# A minibinder for 3-dehydroquinate dehydratase

The target is 3-dehydroquinate dehydratase, a shikimate pathway enzyme, from Dictyoglomus turgidum. The site combines the edge of a β-strand with a largely hydrophobic surface between that strand and a neighboring helix.

Target sequence: MIKVLVLHGPNLNLLGVREPNIYGRVDFQTLNNLILQKAKEREIEVEIKQSNFEGQLIDWIQEYRDWADAIIINPGALTHYSYSLRDALLAFGKPVIEVHISNIYKREEFRHHSVIAPVALGQISGFGVNSYLLALEAIFLYFNK

Starting binder sequence: DERVELVFNREISRDELRQLVRAAIPLIREIYRDDDLPFDVTIELSEDGDRWIATIDFEPDDD

Backbone model:
């Protein structure tokens, strides 16, 4: 059974509360229920964690290193500048998929760059909450070649 | 004009990326509530050849 650690970065717990024209109307609980449902359909076991603290995300990557076969991470704004998170993901040494709910390439120019993307298997952005579901599908395809 | 991207390193094959694109298109149509939404898809290697870039371009009605 494929085991995936799903990490939501800063402010993702506010999904459904703010800026529905950027993030859609799905709330955080509904997002996580959709992730669990898709994972069950693909026989993927998931652990889902959220933190506003960069260091907590890093600690979970280290803690789950032996358990997780892959990581799905929405780093939020950390994607644009956190080399510490990048190094933790590189040290994980297994597939990482970076996801974003909004299309970061249609927002401010500083949001066009990801320091995470170079150490990731892939990046999926702009599909709303379905970015996570597509990431699960990508992991399924990757491990069932 | 709207654009979404799936960018993967070459450990994902071009055919696997095409499968992801096929899964993504119905989701775009659902998000924009338009079953007939036309789109253009390209799948290209990045300039350095290290990544596949799948781009889906479309023009949603914003009525």
């Amino acid at each position: 059974m494929i085991k995936v650690l799903v990490l939501h970065g800063p402010n993702l717990n506010l999904l459904g509360v703010r800026e529905p024209n950027i993030y859609g109307r799905v709330d955080f609980q509904t997002l996580n229920n959709l992730i669990l449902q898709k994972a069950k359909e693909r026989e993927i076991e998931v652990e889902i964690k959220q933190s506003n603290f960069e260091g907590q995300l890093i600690d979970w990557i280290q803690e789950y290193r032996d358990w997780a076969d892959a990581i799905i991470i929405n780093p939020g704004a950390l994607t644009h500048y956190s080399y510490s998170l990048r190094d933790a993901l590189l040290a994980f040494g297994k597939p990482v998929i970076e996801v974003h709910i909004s299309n970061i390439y249609k927002r401010e120019e500083f949001r066009h760059h990801s320091v995470i993307a170079p150490v990731a298997l892939g990046q999926i952005s702009g599909f709303g909450v379905n970015s996570y579901l597509l990431a699960l599908e990508a992991i399924f395809l990757y491990f069932n070649k | 004009d709207e654009r979404v991207e799936l960018v993967f390193n070459r450990e994902i094959s071009r055919d696997e990326l095409r499968q992801l694109v096929r899964a993504a298109i119905p989701l775009i149509r659902e998000i924009y509530r338009d079953d007939d939404l036309p789109f253009d898809v390209t799948i290209e290697l990045s300039e350095d050849g290290d990544r596949w870039i799948a781009t889906i371009d479309f023009e949603p009605d914003d009525d």

Residues numbered up to 63 here belong to the binder, and those from 97 upward to the target. The binder's first strand pairs with the target backbone at Leu121 and Gln123, while its helix runs across Phe127 and along the target helix bearing Leu134, Ala138 and Leu141.

All structures and outcomes are computed, and none is measured. Each mutant is made from the running best, initially the starting design, and compared with it.

## The helix, strands and connecting loop

The first mutant changes the helix with E16Y, L27F and I28A. Glu16 forms a salt bridge with Lys145, Leu27 lies against Asn130 and Leu134, and Ile28 touches Phe127. The set is predicted to be tolerated, without gain, and is not kept. Tyr16 hydrogen-bonds to the Ala138 backbone and Phe27 reaches Phe127, but losing the salt bridge and Glu11's hydrogen bonds may offset this.

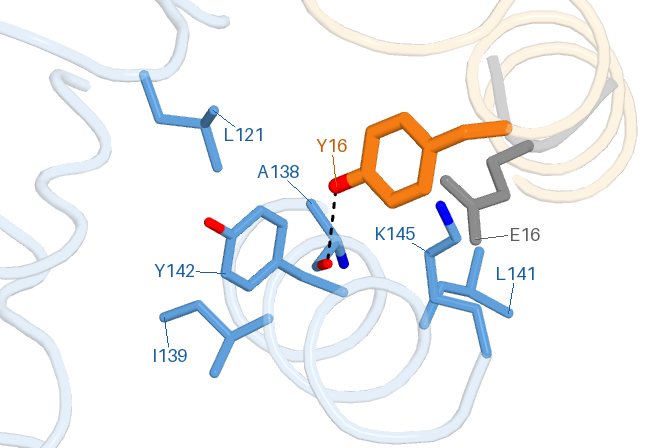
E16Y, with the old side chain gray, the new one orange, and target residues including Ala138, Tyr142 and Lys145 blue. Throughout, dashed lines are the polar contacts of just the one model drawn; the text goes by what most predictions agree on, which may be fewer bonds.

E5V and R51M alter two strands, where Glu5 grazes the target strand and Arg51 brushes Ala117 and Pro118. This mutant scores below the running best. Val5 meets Tyr105, Met51 makes no lasting contact, and Glu11 loses its hydrogen bond to Tyr142. These small changes do not clearly explain the loss.

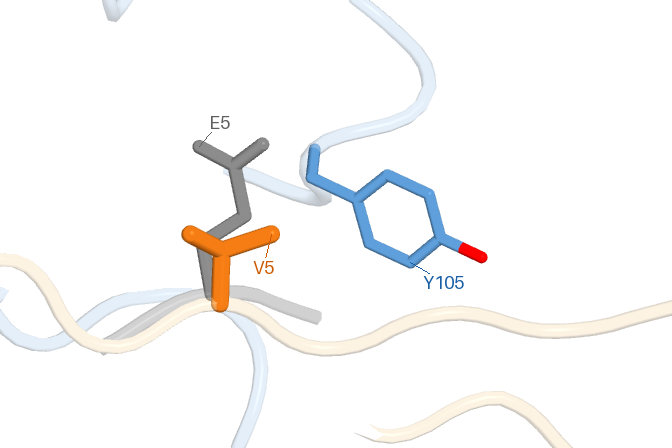
E5V beside target Tyr105.

Next, I12F enlarges a loop residue touching Leu121 and Tyr142, and A24Y enlarges a helix residue facing Phe127 and Leu134. The result is a large predicted loss. Phe12 adds Ala138 and Tyr24 keeps alanine's partners, but Val4 leaves Gly126 and Leu27 leaves Leu134. One of the rings may be wedging the surfaces apart.

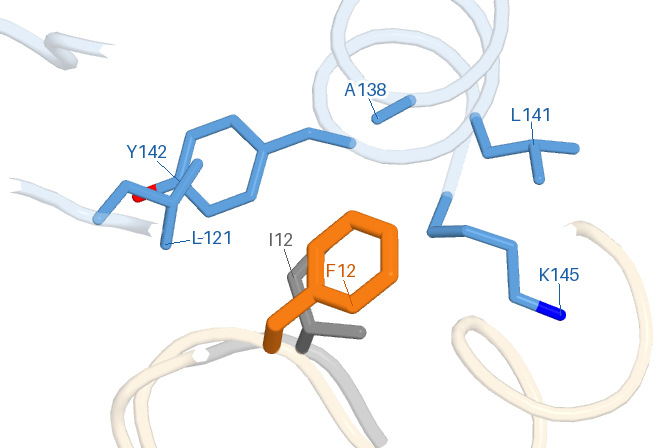
I12F among target Leu121, Ala138 and Tyr142.

I12F returns with E11R, which replaces a loop glutamate hydrogen-bonded to Tyr142 and, through its backbone, to Lys145. The pair is predicted to be advantageous, and both mutations enter the running best. Arg11 rests on Leu121, Phe12 again spans Leu121, Ala138 and Tyr142, and Glu16 gains Leu141. The ring plausibly fills this hydrophobic patch better, though neither mutation is isolated. The comparison also points to A24Y as the likely cause of the previous loss.

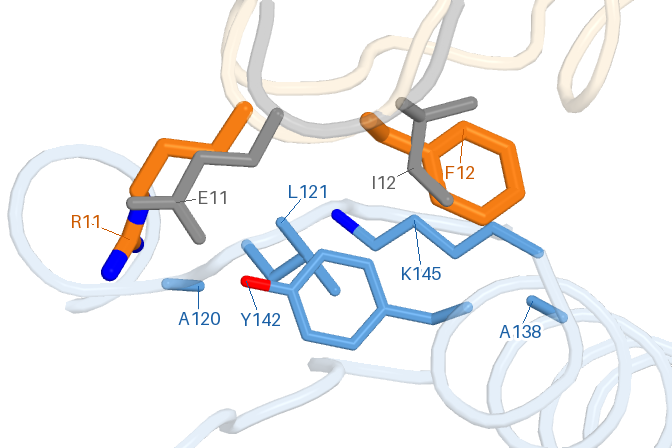
I12F and E11R near target Leu121, Ala138 and Tyr142.

E5T and I31V shorten the loosely engaged Glu5 and a helix residue that leans on Phe127. The change is predicted to be neutral and is not carried forward. Thr5 makes a backbone hydrogen bond with Ser125, while Val31 only skims Phe127 and Asn130. Better strand pairing may balance poorer packing.

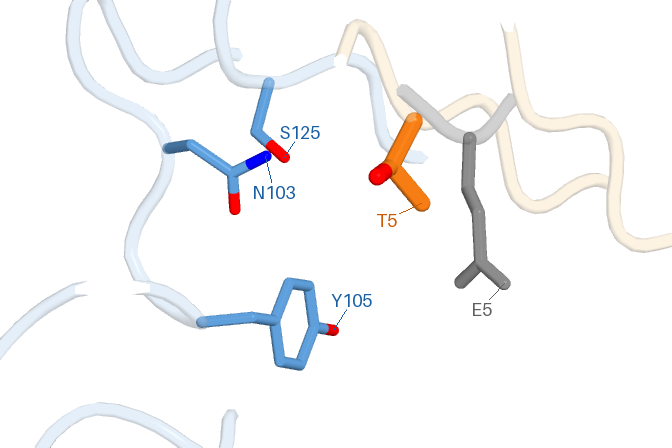
E5T with target Asn103, Tyr105 and Ser125.

## The surface around Ile124 and Ala138

L6Q and L20F replace two leucines: Leu6 on the strand contacts Ile124 and Phe127, and Leu20 on the helix contacts Leu134, Glu137 and Ala138. The mutant scores far below the running best and cannot be placed reliably on the target. Burying a polar amide or crowding in a rigid ring could each be responsible.

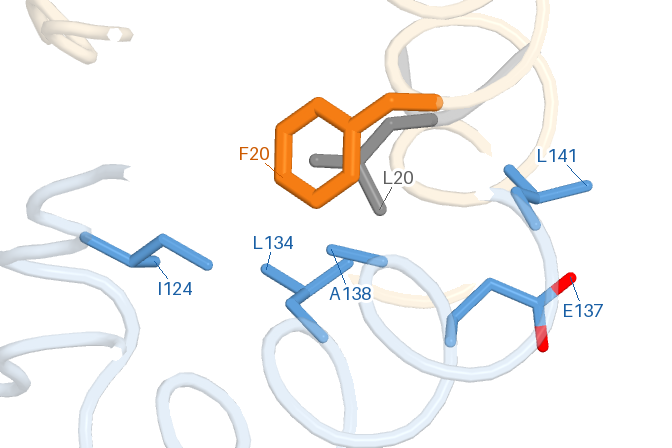
L20F near target Leu134, Glu137 and Ala138.

F12W and A24R add bulk where Phe12 meets Leu121, Ala138 and Tyr142, and where Ala24 meets Phe127 and Leu134. Together they are predicted to be severely damaging, and no dependable complex emerges. Tryptophan may be oversized, but both mutants that enlarge Ala24 fare badly, suggesting little room there.

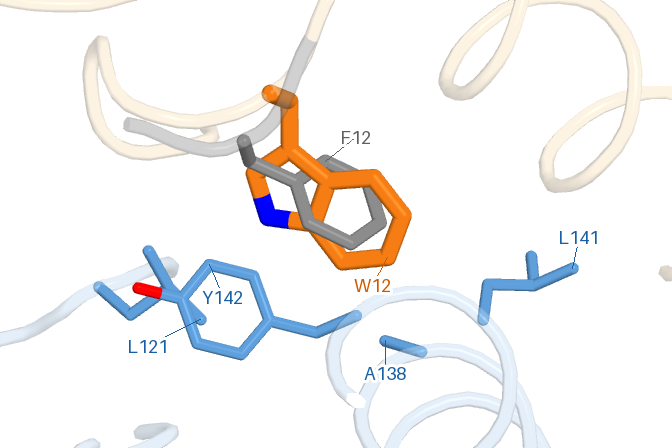
F12W, overlaid on the earlier design's pose, with target Leu121, Ala138 and Tyr142.

L6A, F8L and L20M revisit both leucines along with Phe8, whose ring sits among Ile97, Leu121, Gly122, Ile124 and Ala138. A large predicted loss follows, leaving the binding mode uncertain. All the replacements are nonpolar, so hydrophobicity alone seems insufficient; volume and shape probably matter too.

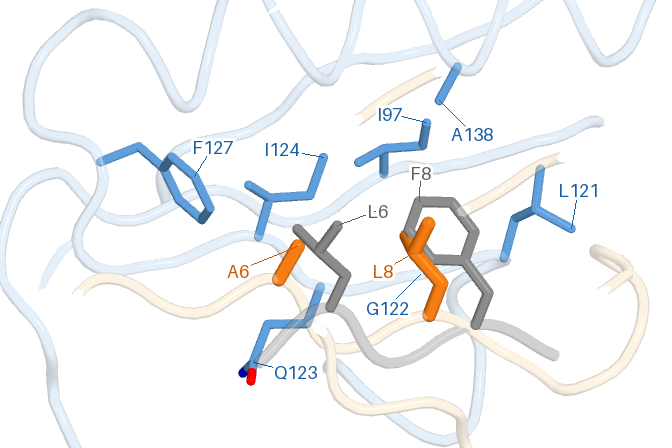
F8L and L6A with target Ile97, Leu121, Ile124 and Phe127.

E5T, L6M and F8Y all fall on the first strand, where Leu6 and Phe8 share Ile124 and Glu5 makes only glancing contact. This combination is predicted to be very harmful. Met6 keeps leucine's partners, whereas Tyr8 loses Ile97 and Leu121. Since E5T appeared in a neutral mutant, a hydroxyl forced into a nonpolar pocket is a likely cause, although L6M may contribute.

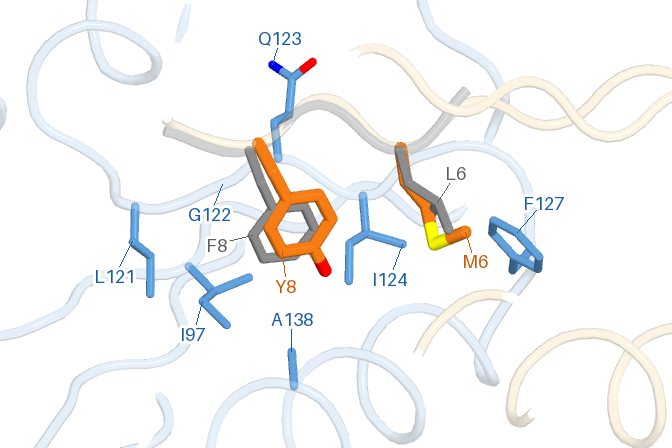
F8Y and L6M with target Ile97, Leu121, Ile124 and Phe127.

L6Y, E16L and L20R alter Leu6 beside Ile124 and Phe127, Glu16 beside Leu141 and Lys145, and Leu20 on the target helix. The mutant falls far below the running best, with no trustworthy placement. Arginine could in principle pair with Glu137, but burying its charge near Ala138 may cost more. The other mutations cannot be cleared.

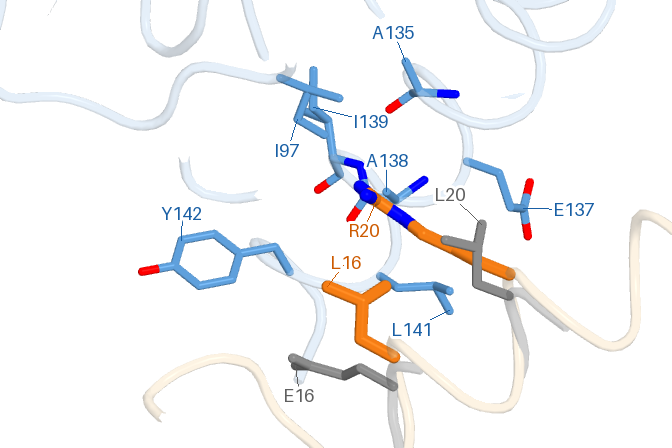
L20R and E16L, overlaid on the earlier design's pose, near target Glu137, Ala138 and Leu141.

## The strand edge and the loop

E5T now accompanies N9A. Glu5 is peripheral, while Asn9 both touches Leu121 and pairs with its backbone. The mutations are predicted to be harmless, but the running best stands. Ala9 preserves both interactions, and Thr5 remains loosely engaged. A hydrogen bond between backbones needs no side-chain amide, which probably explains the tolerance.

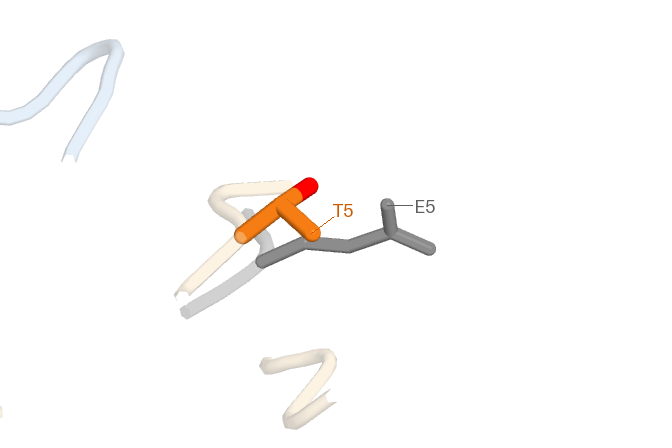
E5T, with no target residue near enough to be drawn.

E2A, L6G and F12G trim Glu2, which forms a salt bridge with Lys106, Leu6 over Ile124, and Phe12 beside Tyr142. The predicted loss is large, and the binder shifts. Ala2 and Gly12 disengage, Gly6 scarcely reaches the target, Val7 loses its backbone bond to Gln123, and Phe8 leaves Ile97 and Leu121. New contacts around Tyr105 do not compensate. The glycines probably both remove packing and loosen the backbone.

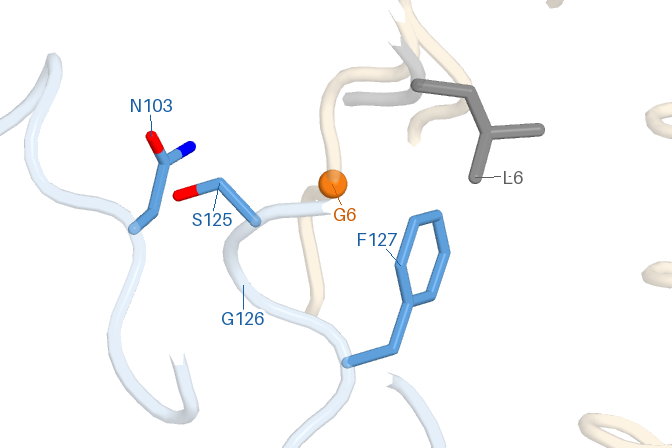
L6G, with the old binder overlaid on the new pose, near target Ser125, Gly126 and Phe127.

R11E, F12R and E16Q change Arg11 on Leu121, Phe12 in the adjoining patch, and Glu16 against Leu141 and Lys145. They are predicted to be strongly damaging, and the binder finds no convincing position. The starting design accommodates Glu11, and E16Q is conservative, so suspicion falls on exchanging the Phe12 ring for a charge.

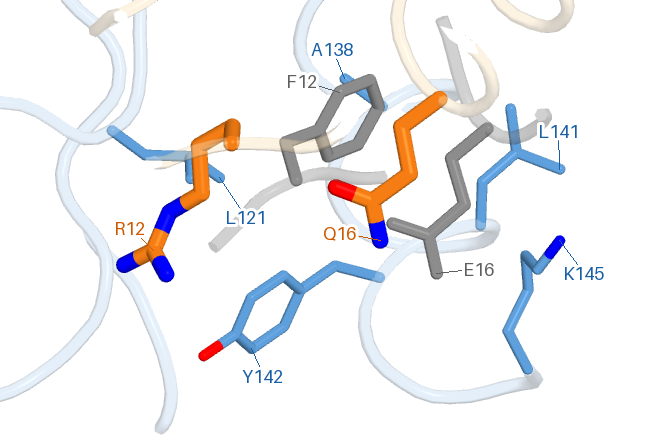
F12R and E16Q with target Leu121, Leu141, Tyr142 and Lys145.

## The ends of the helix

E16Q appears again, with R11K and L27Q, affecting contacts with Leu141 and Lys145, with Leu121, and with Asn130 and Leu134, respectively. The mutant scores level with the running best and is set aside. Gln16 hydrogen-bonds to the Leu141 backbone, Lys11 retains only faint contact, and Gln27 keeps leucine's partners. These positions seem to accept polar side chains, which further implicates F12R in the preceding loss.

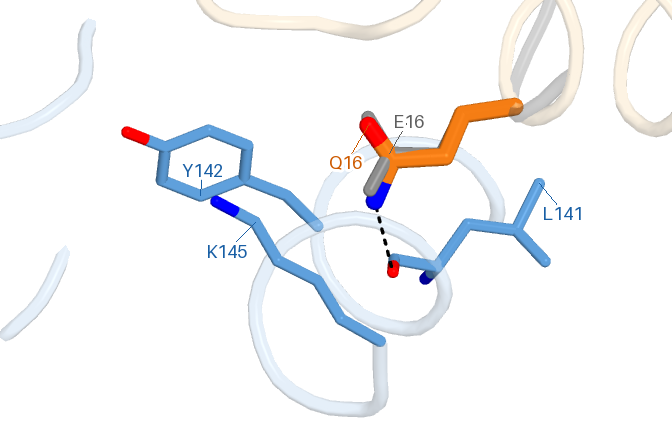
E16Q beside target Leu141, Tyr142 and Lys145.

Another mutant combines E16Q with I31V and D63N. Glu16 touches Leu141 and Lys145, Ile31 touches Phe127, and the terminal Asp63 has no stable partner. The combination is predicted to be helpful and becomes the running best. Gln16 again bonds to the Leu141 backbone, and Phe12 and Leu20 both gain contact with that residue. Arg3's backbone bonds to Asn103, Val31 merely brushes Asn130, and Asn63 stays free.

Unlike glutamate, glutamine can donate a hydrogen bond to a backbone carbonyl, which may help. Yet E16Q and I31V each occurred in a neutral mutant, so the predicted gain belongs to the set.

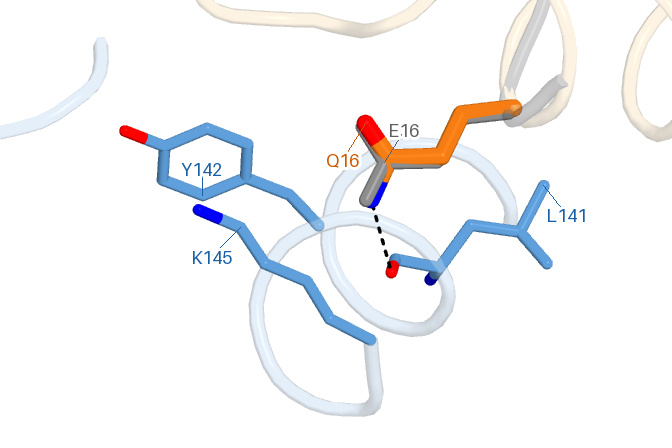
E16Q with target Leu141, Tyr142 and Lys145.

## Along the strand and helix faces

E5T and N9A are repeated on this new background, where Glu5 still skims the target strand and Asn9 pairs with Leu121. Again they are predicted to be tolerated and are not retained. Thr5 bonds to Ser125 through its backbone and Ala9 holds its pairing, while Phe12 loses Leu141, perhaps an even trade.

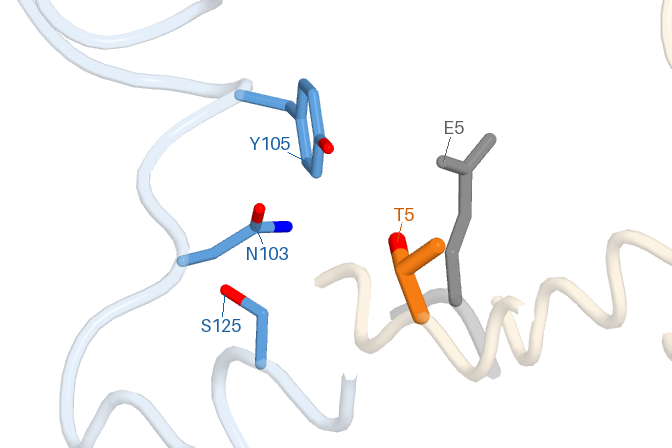
E5T near target Asn103, Tyr105 and Ser125.

E5T, I25Q and E59D join the same strand mutation to changes at helix Ile25 and loop Glu59, neither in steady contact with the target. The predicted effect is negligible, leaving the running best in place. Contacts are essentially unchanged. Thr5 lacks the Ser125 bond here, so threonine does not reliably produce it.

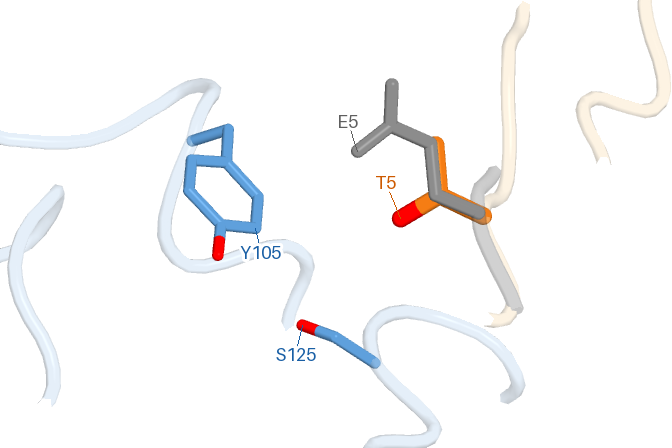
E5T beside target Tyr105 and Ser125.

L20R, L27A and I28M remodel the helix face, where Leu20 contacts Leu134, Glu137, Ala138 and Leu141, Leu27 meets Asn130 and Leu134, and Ile28 meets Phe127. The mutant scores far below the running best, and its position is unresolved. Positions 27 and 28 have accepted other substitutions, whereas both mutants with Arg20 fare badly, making buried charge the likeliest explanation.

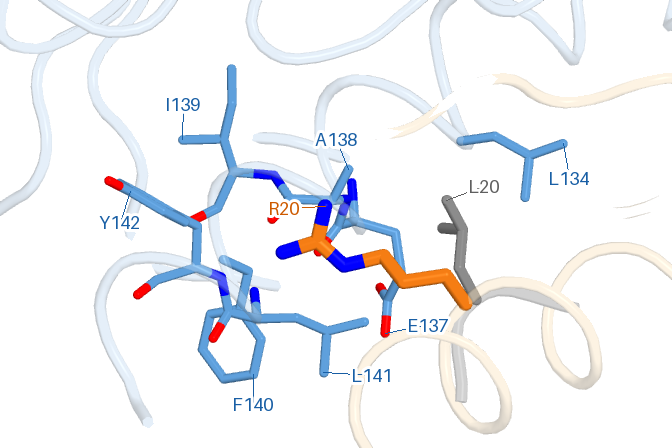
L20R, overlaid on the earlier design's pose, with target Leu134, Glu137, Ala138 and Leu141.

L6F and V7I enlarge Leu6, which lies on Ile124 and Phe127, and Val7, which pairs with the Gln123 backbone. The pair is predicted to be harmless but is not adopted. Phe6 keeps Ile124 and trades Phe127 for Leu134, Ile7 keeps its pairing and adds Tyr105, and Glu2 loses its salt bridge. Position 6 apparently has room for a larger nonpolar group.

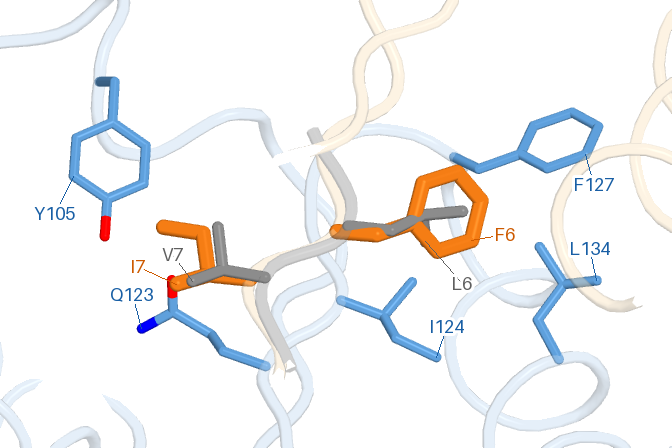
L6F and V7I with target Tyr105, Gln123, Ile124, Phe127 and Leu134.

## The interface as a whole

The best design overall carries E11R, I12F, E16Q, I31V and D63N. It scores above the starting design, and its interface is predicted with confidence.

Final binder sequence: DERVELVFNRRFSRDQLRQLVRAAIPLIREVYRDDDLPFDVTIELSEDGDRWIATIDFEPDDN

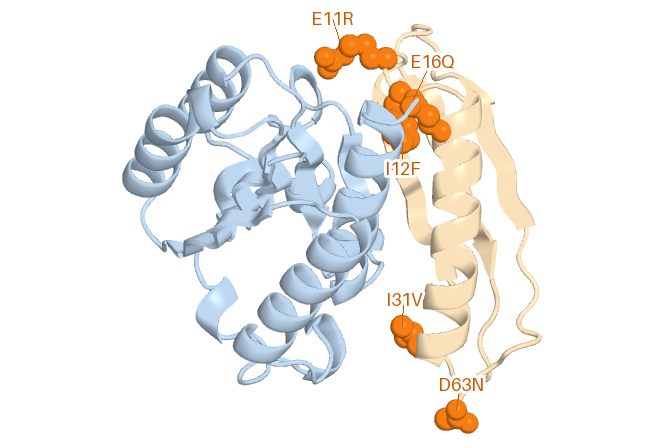
The final complex, with the target pale blue, the binder pale orange, and side chains that differ from the start as orange spheres.

The predictions favor a strand that pairs with Gln123 and Leu121 through the backbones of binder positions 7 and 9, supported by closely fitting hydrophobic side chains. These are leucine or phenylalanine at 6 over Ile124, phenylalanine at 8 reaching Ile97, phenylalanine at 12 between Leu121 and Tyr142, and leucine at 20 against the target helix. A small alanine suits position 24, facing Phe127 and Leu134.

Positions 5, 9, 11, 16, 27 and 31 allow more variety, with glutamine at 16 offering a modelled hydrogen bond to Leu141. Because the mutations come in groups, individual preferences remain inferences. On that basis, the predictions argue against charged or polar groups at 6, 8, 12 and 20, against shrinking those side chains, and against added bulk at 24.